# Side-chain swaps in an antibody Fv against transmembrane protein 229B

Target, transmembrane protein 229B: MFDQGPLSIWVRFYIYAIHGYFSEVMFTAAWEFVVNQNWKFPGNTSVWSLFIYGGSSLVMEQMYLRLNGKVPLLVRLLMYSMWIYLWEFSTGLLLTQFNACPWDYTPFEWDFLGLITLEYFPFWMLGTLINEKFLMKHTFRLHFVDTPDPAHNIEHASSNGCERKTK

Starting Fv: VH: QVQLVQSGAEVKKPGASVKVSCKASGYDSLYHPIHWVRQAPGQGLEWMGYIYLLINRKSYHQNFKDRVTMTRDTSISTAYMELSRLRSDDTAVYYCARGPKSGGPKPGEPIWGQGTTVTVSS VL: DIVMSQSPSSLSASVGDRVTITCKSSQSVLYPPDGKNKLAWYQQKPGKSPKLLIYWADTLESGVPDRFSGSGSGTDFTLTISSLQPEDFATYYCQQYLYGPTFGQGTKLEIK

This is the structural model for those sequences.
Amino acid sequence: MFDQGPLSIWVRFYIYAIHGYFSEVMFTAAWEFVVNQNWKFPGNTSVWSLFIYGGSSLVMEQMYLRLNGKVPLLVRLLMYSMWIYLWEFSTGLLLTQFNACPWDYTPFEWDFLGLITLEYFPFWMLGTLINEKFLMKHTFRLHFVDTPDPAHNIEHASSNGCERKTK
Amino acid sequence: QVQLVQSGAEVKKPGASVKVSCKASGYDSLYHPIHWVRQAPGQGLEWMGYIYLLINRKSYHQNFKDRVTMTRDTSISTAYMELSRLRSDDTAVYYCARGPKSGGPKPGEPIWGQGTTVTVSS
Amino acid sequence: DIVMSQSPSSLSASVGDRVTITCKSSQSVLYPPDGKNKLAWYQQKPGKSPKLLIYWADTLESGVPDRFSGSGSGTDFTLTISSLQPEDFATYYCQQYLYGPTFGQGTKLEIK
Repeated sequence: MFDQGPLSIWVRFYIYAIHGYFSEVMFTAAWEFVVNQNWKFPGNTSVWSLFIYGGSSLVMEQMYLRLNGKVPLLVRLLMYSMWIYLWEFSTGLLLTQFNACPWDYTPFEWDFLGLITLEYFPFWMLGTLINEKFLMKHTFRLHFVDTPDPAHNIEHASSNGCERKTK
Repeated sequence: QVQLVQSGAEVKKPGASVKVSCKASGYDSLYHPIHWVRQAPGQGLEWMGYIYLLINRKSYHQNFKDRVTMTRDTSISTAYMELSRLRSDDTAVYYCARGPKSGGPKPGEPIWGQGTTVTVSS
Repeated sequence: DIVMSQSPSSLSASVGDRVTITCKSSQSVLYPPDGKNKLAWYQQKPGKSPKLLIYWADTLESGVPDRFSGSGSGTDFTLTISSLQPEDFATYYCQQYLYGPTFGQGTKLEIK
């Protein structure tokens, strides 16, 4: 199941992880600007987030493959968001045991133990929509191709002989 | 009617450690953070850190990070604060305070312990 | 750390007077996601633990007399006692709890 589409599971994990990491930097930069009017837009994230987003998205990928066409979009997004809360709580709890959890929702009114918060529900709904309709969709359409020998092509422009043989 | 009951006063020598306890009434205290705040004689209040008893989640202020250890015993709803390598300027009253419950309004710290006087002298 | 500065450092007033204590923070303590200023006021009498009076800058804690009021937003906050009573002799602290909590240096209120 994890080898769906042309890319290997490890490459799909990498794509999901990088984009989740990037999205967190962008979100925290926007948050810092809104809260503190900091025009430097400093973004903040943790190396742990790389693996958390990658792992979460791989599971969500498998949920999509089993639910698409059987369950309406809104219900799928609700299921993804519940998965995100379960995953965030579980990974946060694990990291807390090593004093290593990089997030803290205790300032929020509807948090649970500082590890998850209901105030983020709309952001998870939007994020899972983007993940399903953009990130996973395009990830399934990607594949590696064999690259023609670039050294042969380069030799033809100035030195002349080799380039013509390959063109 | 939640109460926080702290351990008794302690006298320590420089270089020693002290461990202060804070017993919270009721099982619902496991869902509340327990904050530790100290007050040197004639001085203001200084936040040291917090601990959630249920999941052992904790955060320490930078000034105490290398010397403070917060632990708990969930079976008796008790938080502990241990401060090592004591100095004379650690002489203070140490308070625990129960912060607001998860999943509700977040006021400040409405419930405080009675305080534990720790005296560090040669 | 967010530095909290209180003024005045001490104050003498008579029973029945209106008293105002100010608190300034080095950064805004407004939390835009919920729109609340994460600022509290505490009263501490000698030999006793602090007692919460005001949270969210302007909201009275249960059981606190309505002669106490809080106002302000962002970085500038005020605690007001509308008609001073003999039991109000104490030291008053402001506290931000948006990020790692910090307290003001305190204002000692003496009643003549």

All structures and binding effects here were computed, and none was measured in an experiment. The prefixes H: and L: mark the antibody's heavy and light chains, each numbered sequentially, and unprefixed residues belong to the target.

The site centred on a target loop mixing acidic and hydrophobic residues, flanked by helices. CDR-H2 met Asp104 and a patch formed by Leu93, Leu113 and Leu115. CDR-H3 lay along the loop near Glu109 and Asp111, while CDR-L1 covered Trp31, Val35 and Phe108.

## Round 1: L:Tyr31→Phe

L:Tyr31, in CDR-L1, rested against target Trp31 and Phe108. With phenylalanine there, the Fv was predicted to bind more strongly, and it became the parent sequence. The ring kept both partners, and H:Arg57 gained contact with Leu115. The hydroxyl was apparently dispensable in this aromatic setting.

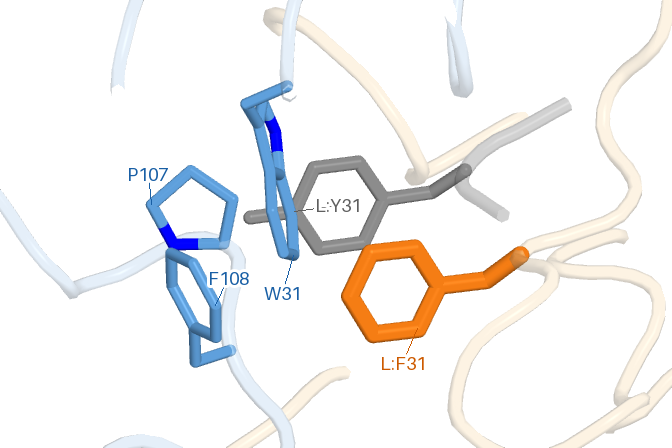
L:Tyr31→Phe beside target Trp31, Pro107 and Phe108, with the old side chain gray, the new one orange and target residues blue. Each close-up shows one of several predicted models, with close polar atoms joined by dashes; some don't hold up in repeat predictions, and the text doesn't count them.

## Round 2: H:Lys106→Trp

In the parent sequence, H:Lys106 of CDR-H3 formed a salt bridge with Glu109. The tryptophan swap reduced predicted affinity and was dropped. The indole found no lasting partner, and H:Ile55 lost its contacts with Gln97 and Leu115. Bulk seemed a poor substitute for positive charge beside an acidic loop.

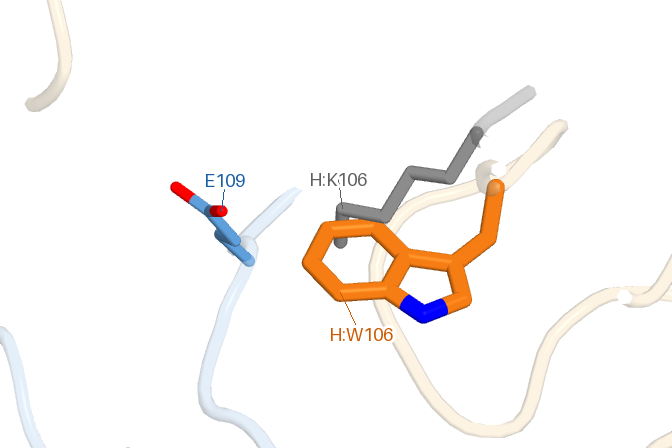
H:Lys106→Trp beside target Glu109.

## Round 3: H:Lys101→Tyr

H:Lys101, also in CDR-H3, only grazed Asp111. Tyrosine did not appreciably alter modelled binding and was not kept. It made no stable contact, while H:Tyr52 left Thr106 and H:Ile55 left Gln97 and Leu115, suggesting that those contacts were expendable.

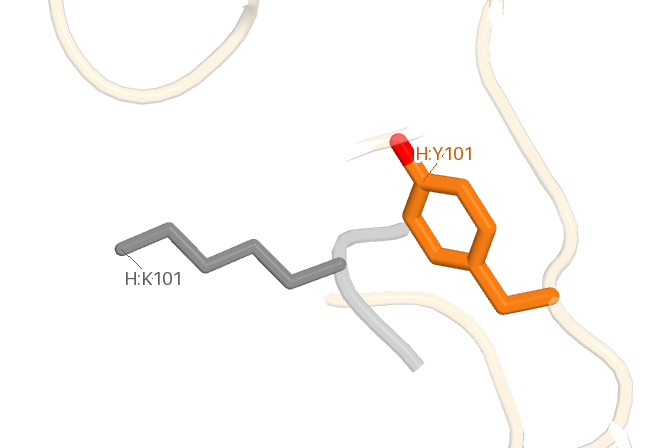
H:Lys101→Tyr, with the old binder superimposed on the new pose.

## Round 4: L:Leu98→Gly

L:Leu98, in CDR-L3, brushed Pro107. The prediction for glycine was a probably neutral change, so leucine stayed. Glycine remained at the same fringe of Pro107, implying that the side chain had contributed little.

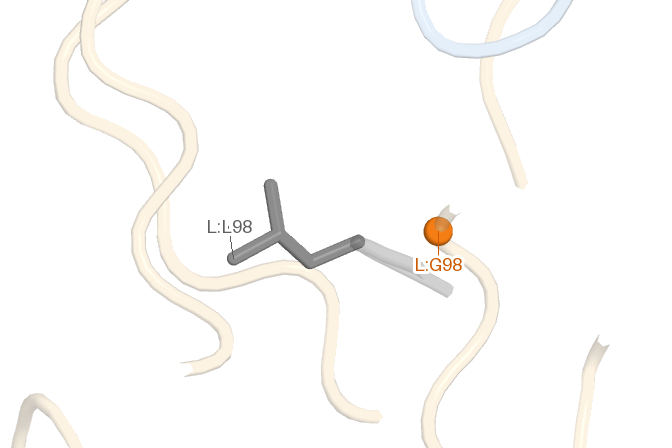
L:Leu98→Gly, with no target residue near enough to draw.

## Round 5: H:Lys106→Glu

This swap reversed the charge of the lysine paired with Glu109. The edited Fv was expected to bind less strongly and was set aside. Glutamate held no target residue, and CDR-H2 lost contacts with Gln97, Thr106 and Leu115. Repulsion may have contributed, but losing the positive charge was common to both glutamate and tryptophan.

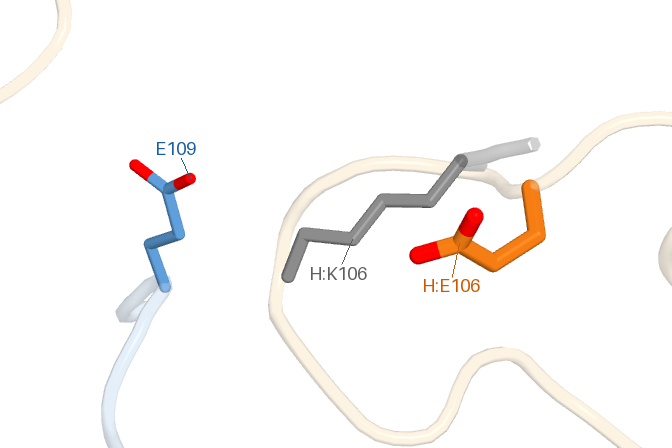
H:Lys106→Glu beside target Glu109.

## Round 6: H:Tyr50→His

H:Tyr50, in CDR-H2, hydrogen-bonded to Asp104 and leaned on Thr106. Histidine was roughly neutral for predicted affinity and was not adopted. Both contacts vanished, as did the H:Lys106 salt bridge, while H:Arg57 traded Leu115 for a hydrogen bond to the Gly114 backbone. That bond may have compensated, or the salt bridge alone did not explain the lysine's value.

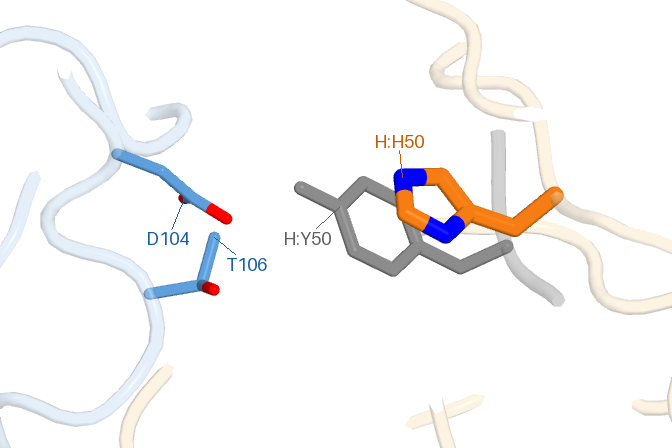
H:Tyr50→His beside target Asp104 and Thr106.

## Round 7: H:His32→Phe

H:His32, in CDR-H1, had no persistent target contact. Phenylalanine left computed binding about the same, and the parent sequence stood. The new ring did not engage the target either. Its neighbour H:Tyr31 reached Leu113, but CDR-H3 lost hydrogen bonds to the loop backbone, changes that may have cancelled out.

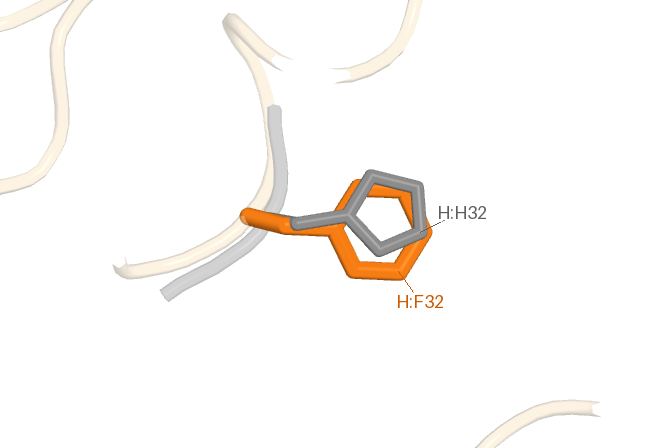
H:His32→Phe, with no target residue near enough to draw.

## Round 8: L:Phe31→His

L:Phe31 lay against target Trp31 and Phe108. Histidine was predicted to give a worse binder, so phenylalanine remained. The imidazole touched Pro107 and Phe108 but lost target Trp31, and CDR-H3 rearranged its hydrogen bonds and lost the Glu109 salt bridge. A smaller, more polar ring probably suited this hydrophobic surface less well.

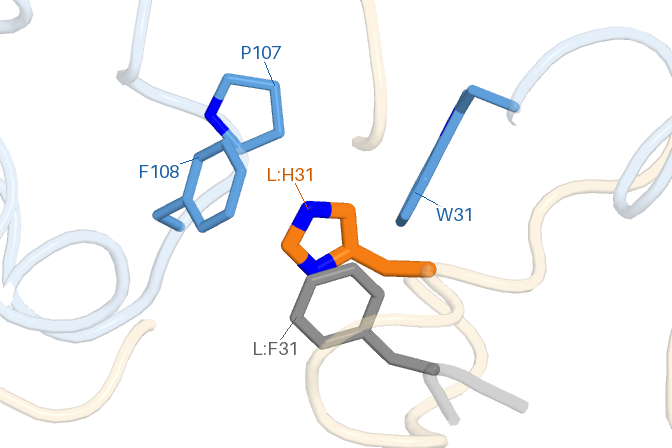
L:Phe31→His beside target Trp31, Pro107 and Phe108.

## Round 9: H:Arg57→His and H:Ser102→His

H:Arg57, in CDR-H2, formed a salt bridge with Asp104, hydrogen-bonded to Thr96 and the Trp103 backbone, and touched Leu115. H:Ser102, in CDR-H3, bonded to the Glu109 backbone and touched Asp111. With histidine at both positions, the Fv was predicted to bind less strongly, and neither swap was kept.

H:His57 lay against Thr96, Gly114 and Leu115 and bonded to the Leu113 backbone, but lost Asp104 and Trp103. H:His102 touched Glu109 and hydrogen-bonded to Asp111. Losing arginine's charge pair was a plausible cause, though neither swap was tested alone.

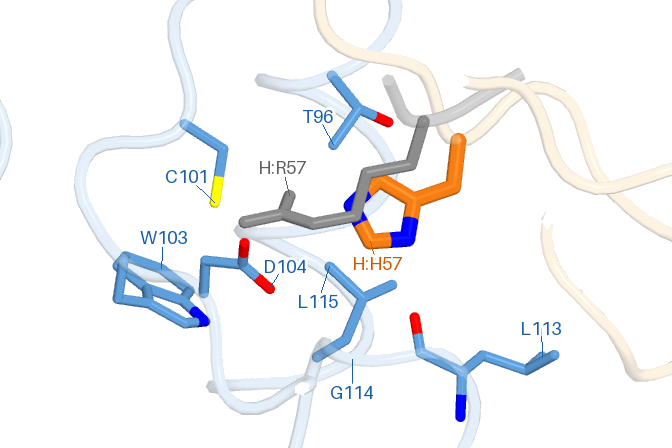
H:Arg57→His among target residues including Thr96, Trp103, Asp104 and Leu113.

## Round 10: H:Ile55→Tyr

H:Ile55, in CDR-H2, nestled among Leu93, Leu113 and Leu115, its backbone bonded to Gln97. The tyrosine swap lowered computed affinity and was discarded. Tyrosine kept the leucines and added Thr96 and a hydrogen bond to the Leu113 backbone, but H:Tyr52, H:Arg57 and H:Lys106 lost contacts. The larger ring may have fitted only by displacing other parts of the interface.

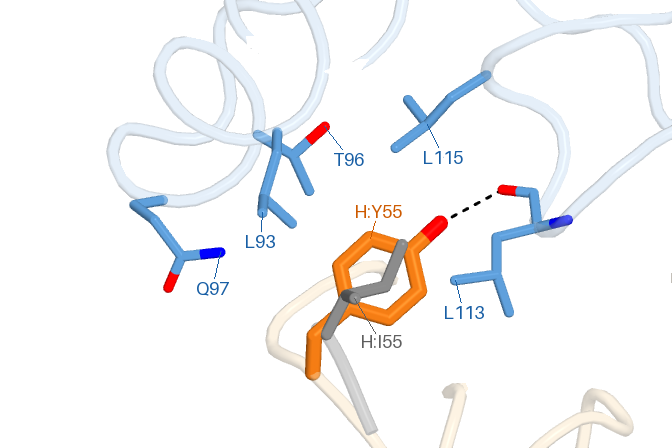
H:Ile55→Tyr among target Leu93, Thr96, Gln97, Leu113 and Leu115.

## Round 11: H:Lys101→Ile

Isoleucine replaced the lysine that skimmed Asp111. It made no clear difference to predicted binding, and lysine was retained. Like tyrosine, it found no steady partner and came with the same CDR-H2 losses. This position seemed tolerant in this parent sequence.

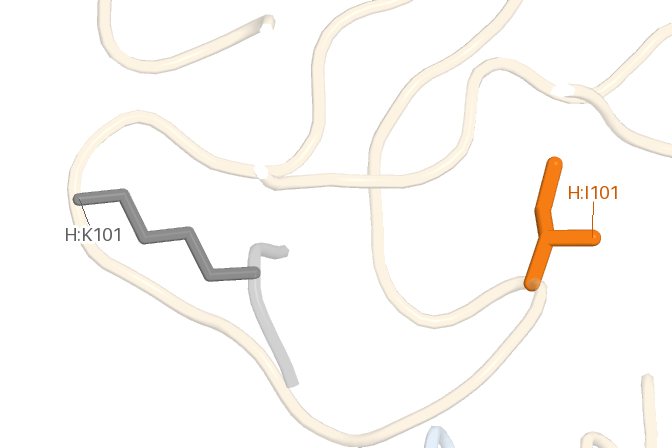
H:Lys101→Ile, with the old binder superimposed on the new pose.

## Round 12: H:Gly99→Phe and L:Leu30→Phe

Neither H:Gly99 in CDR-H3 nor L:Leu30 in CDR-L1 touched the target consistently. The double phenylalanine variant was modelled as a better binder and became the parent sequence.

H:Phe99 still made no stable contact, and L:Phe30 only brushed Val35. Elsewhere, H:Tyr31 reached Leu113, H:Tyr52 hydrogen-bonded to Thr106 and H:Arg57 to the Gly114 backbone, while bonds to Gln97 and Phe108 disappeared. Direct contacts did not explain the gain. The rings may have reshaped the antibody's loops, but neither could be credited separately.

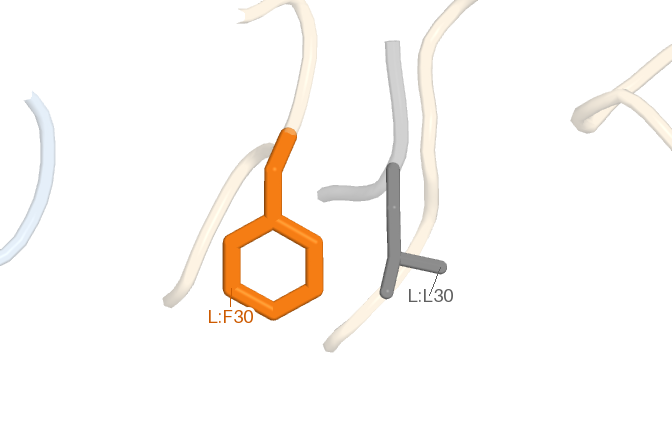
L:Leu30→Phe, with no target residue near enough to draw.

## Round 13: L:Asp34→Tyr

L:Asp34, in CDR-L1, had no steady partner, although in an earlier parent sequence it had sat near the like-charged Glu109. With tyrosine, the Fv was expected to bind more strongly, and the swap was carried forward.

The ring lay against Glu109 and Glu119 and hydrogen-bonded to the latter. L:Lys38 gained a salt bridge with Glu109, and L:Ser28 bonded to the Val35 backbone. Replacing a negative charge with a longer, neutral hydrogen-bond donor probably suited this acidic patch.

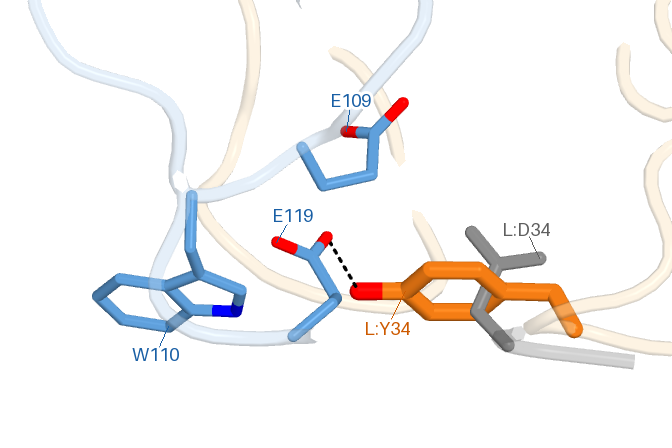
L:Asp34→Tyr beside target Glu109, Trp110 and Glu119.

## Round 14: L:Pro32→Gln

L:Pro32, in CDR-L1, pressed against target Trp31, Val34 and Val35. Glutamine reduced modelled binding and was rejected. It kept only a glancing contact with target Trp31, and the L:Ser28 bond to Val35 was among the other losses. Proline likely offered both a compact nonpolar surface and a stiffer loop.

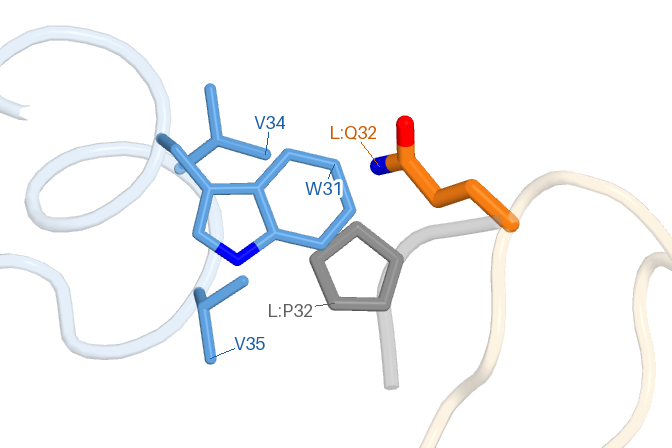
L:Pro32→Gln beside target Trp31, Val34 and Val35.

## Round 15: L:Phe31→Tyr

L:Phe31 by now rested on Pro107 and Phe108. Restoring tyrosine was predicted to be about neutral, so phenylalanine stayed. Tyrosine touched Phe108 and Glu109 and hydrogen-bonded to Glu119 and the Glu109 backbone, but L:Tyr34 lost Glu119. The two tyrosines apparently competed for one partner. Unlike in round 1, the hydroxyl had bonds to make, which suggested that its cost depended on its surroundings.

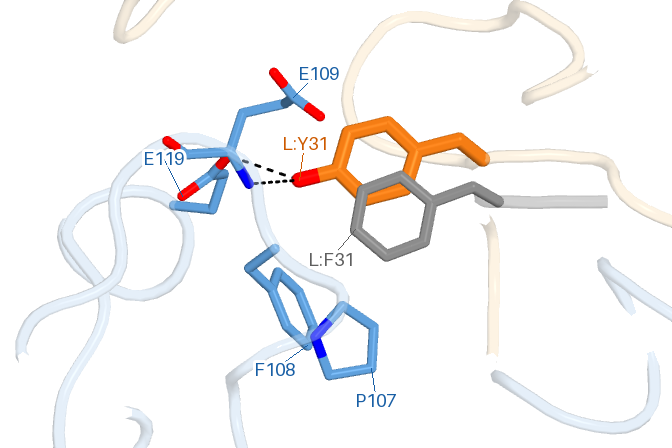
L:Phe31→Tyr beside target Pro107, Phe108, Glu109 and Glu119.

## The final design and what the target favored

Best design: VH: QVQLVQSGAEVKKPGASVKVSCKASGYDSLYHPIHWVRQAPGQGLEWMGYIYLLINRKSYHQNFKDRVTMTRDTSISTAYMELSRLRSDDTAVYYCARFPKSGGPKPGEPIWGQGTTVTVSS VL: DIVMSQSPSSLSASVGDRVTITCKSSQSVFFPPYGKNKLAWYQQKPGKSPKLLIYWADTLESGVPDRFSGSGSGTDFTLTISSLQPEDFATYYCQQYLYGPTFGQGTKLEIK

It carried H:Gly99→Phe, L:Leu30→Phe, L:Tyr31→Phe and L:Asp34→Tyr. Its predicted binding was far better than that of the starting Fv, and its interface was modelled with confidence.

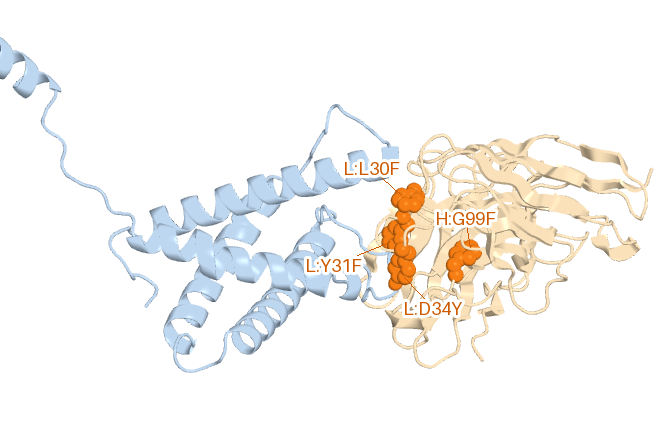
The final complex, with the target pale blue, the binder pale orange and the side chains that differ from the start as orange spheres.

The predictions favored nonpolar side chains of fitting size on the hydrophobic patches: H:Ile55 among the leucines, L:Pro32 against the helix bearing target Trp31, and phenylalanine at L:31 beside Phe108, where tyrosine did as well in the final setting. They also favored H:Phe99 and L:Phe30 as a pair, probably for indirect reasons.

Opposite the acidic residues, they favored positive charges and hydrogen-bond donors, notably H:Arg57 at Asp104 and L:Tyr34 at Glu119. In the final model, L:Lys38 paired with Glu109 and the once marginal H:Lys101 with Asp111. Lysine was preferred at H:106 when tested, although it was not among the final contacts.

The changes to avoid, by these predictions, were acidic side chains near Glu109, tryptophan at H:106, a bulky ring at H:55, histidine at L:31, glutamine at L:32, and histidines at H:57 and H:102 together.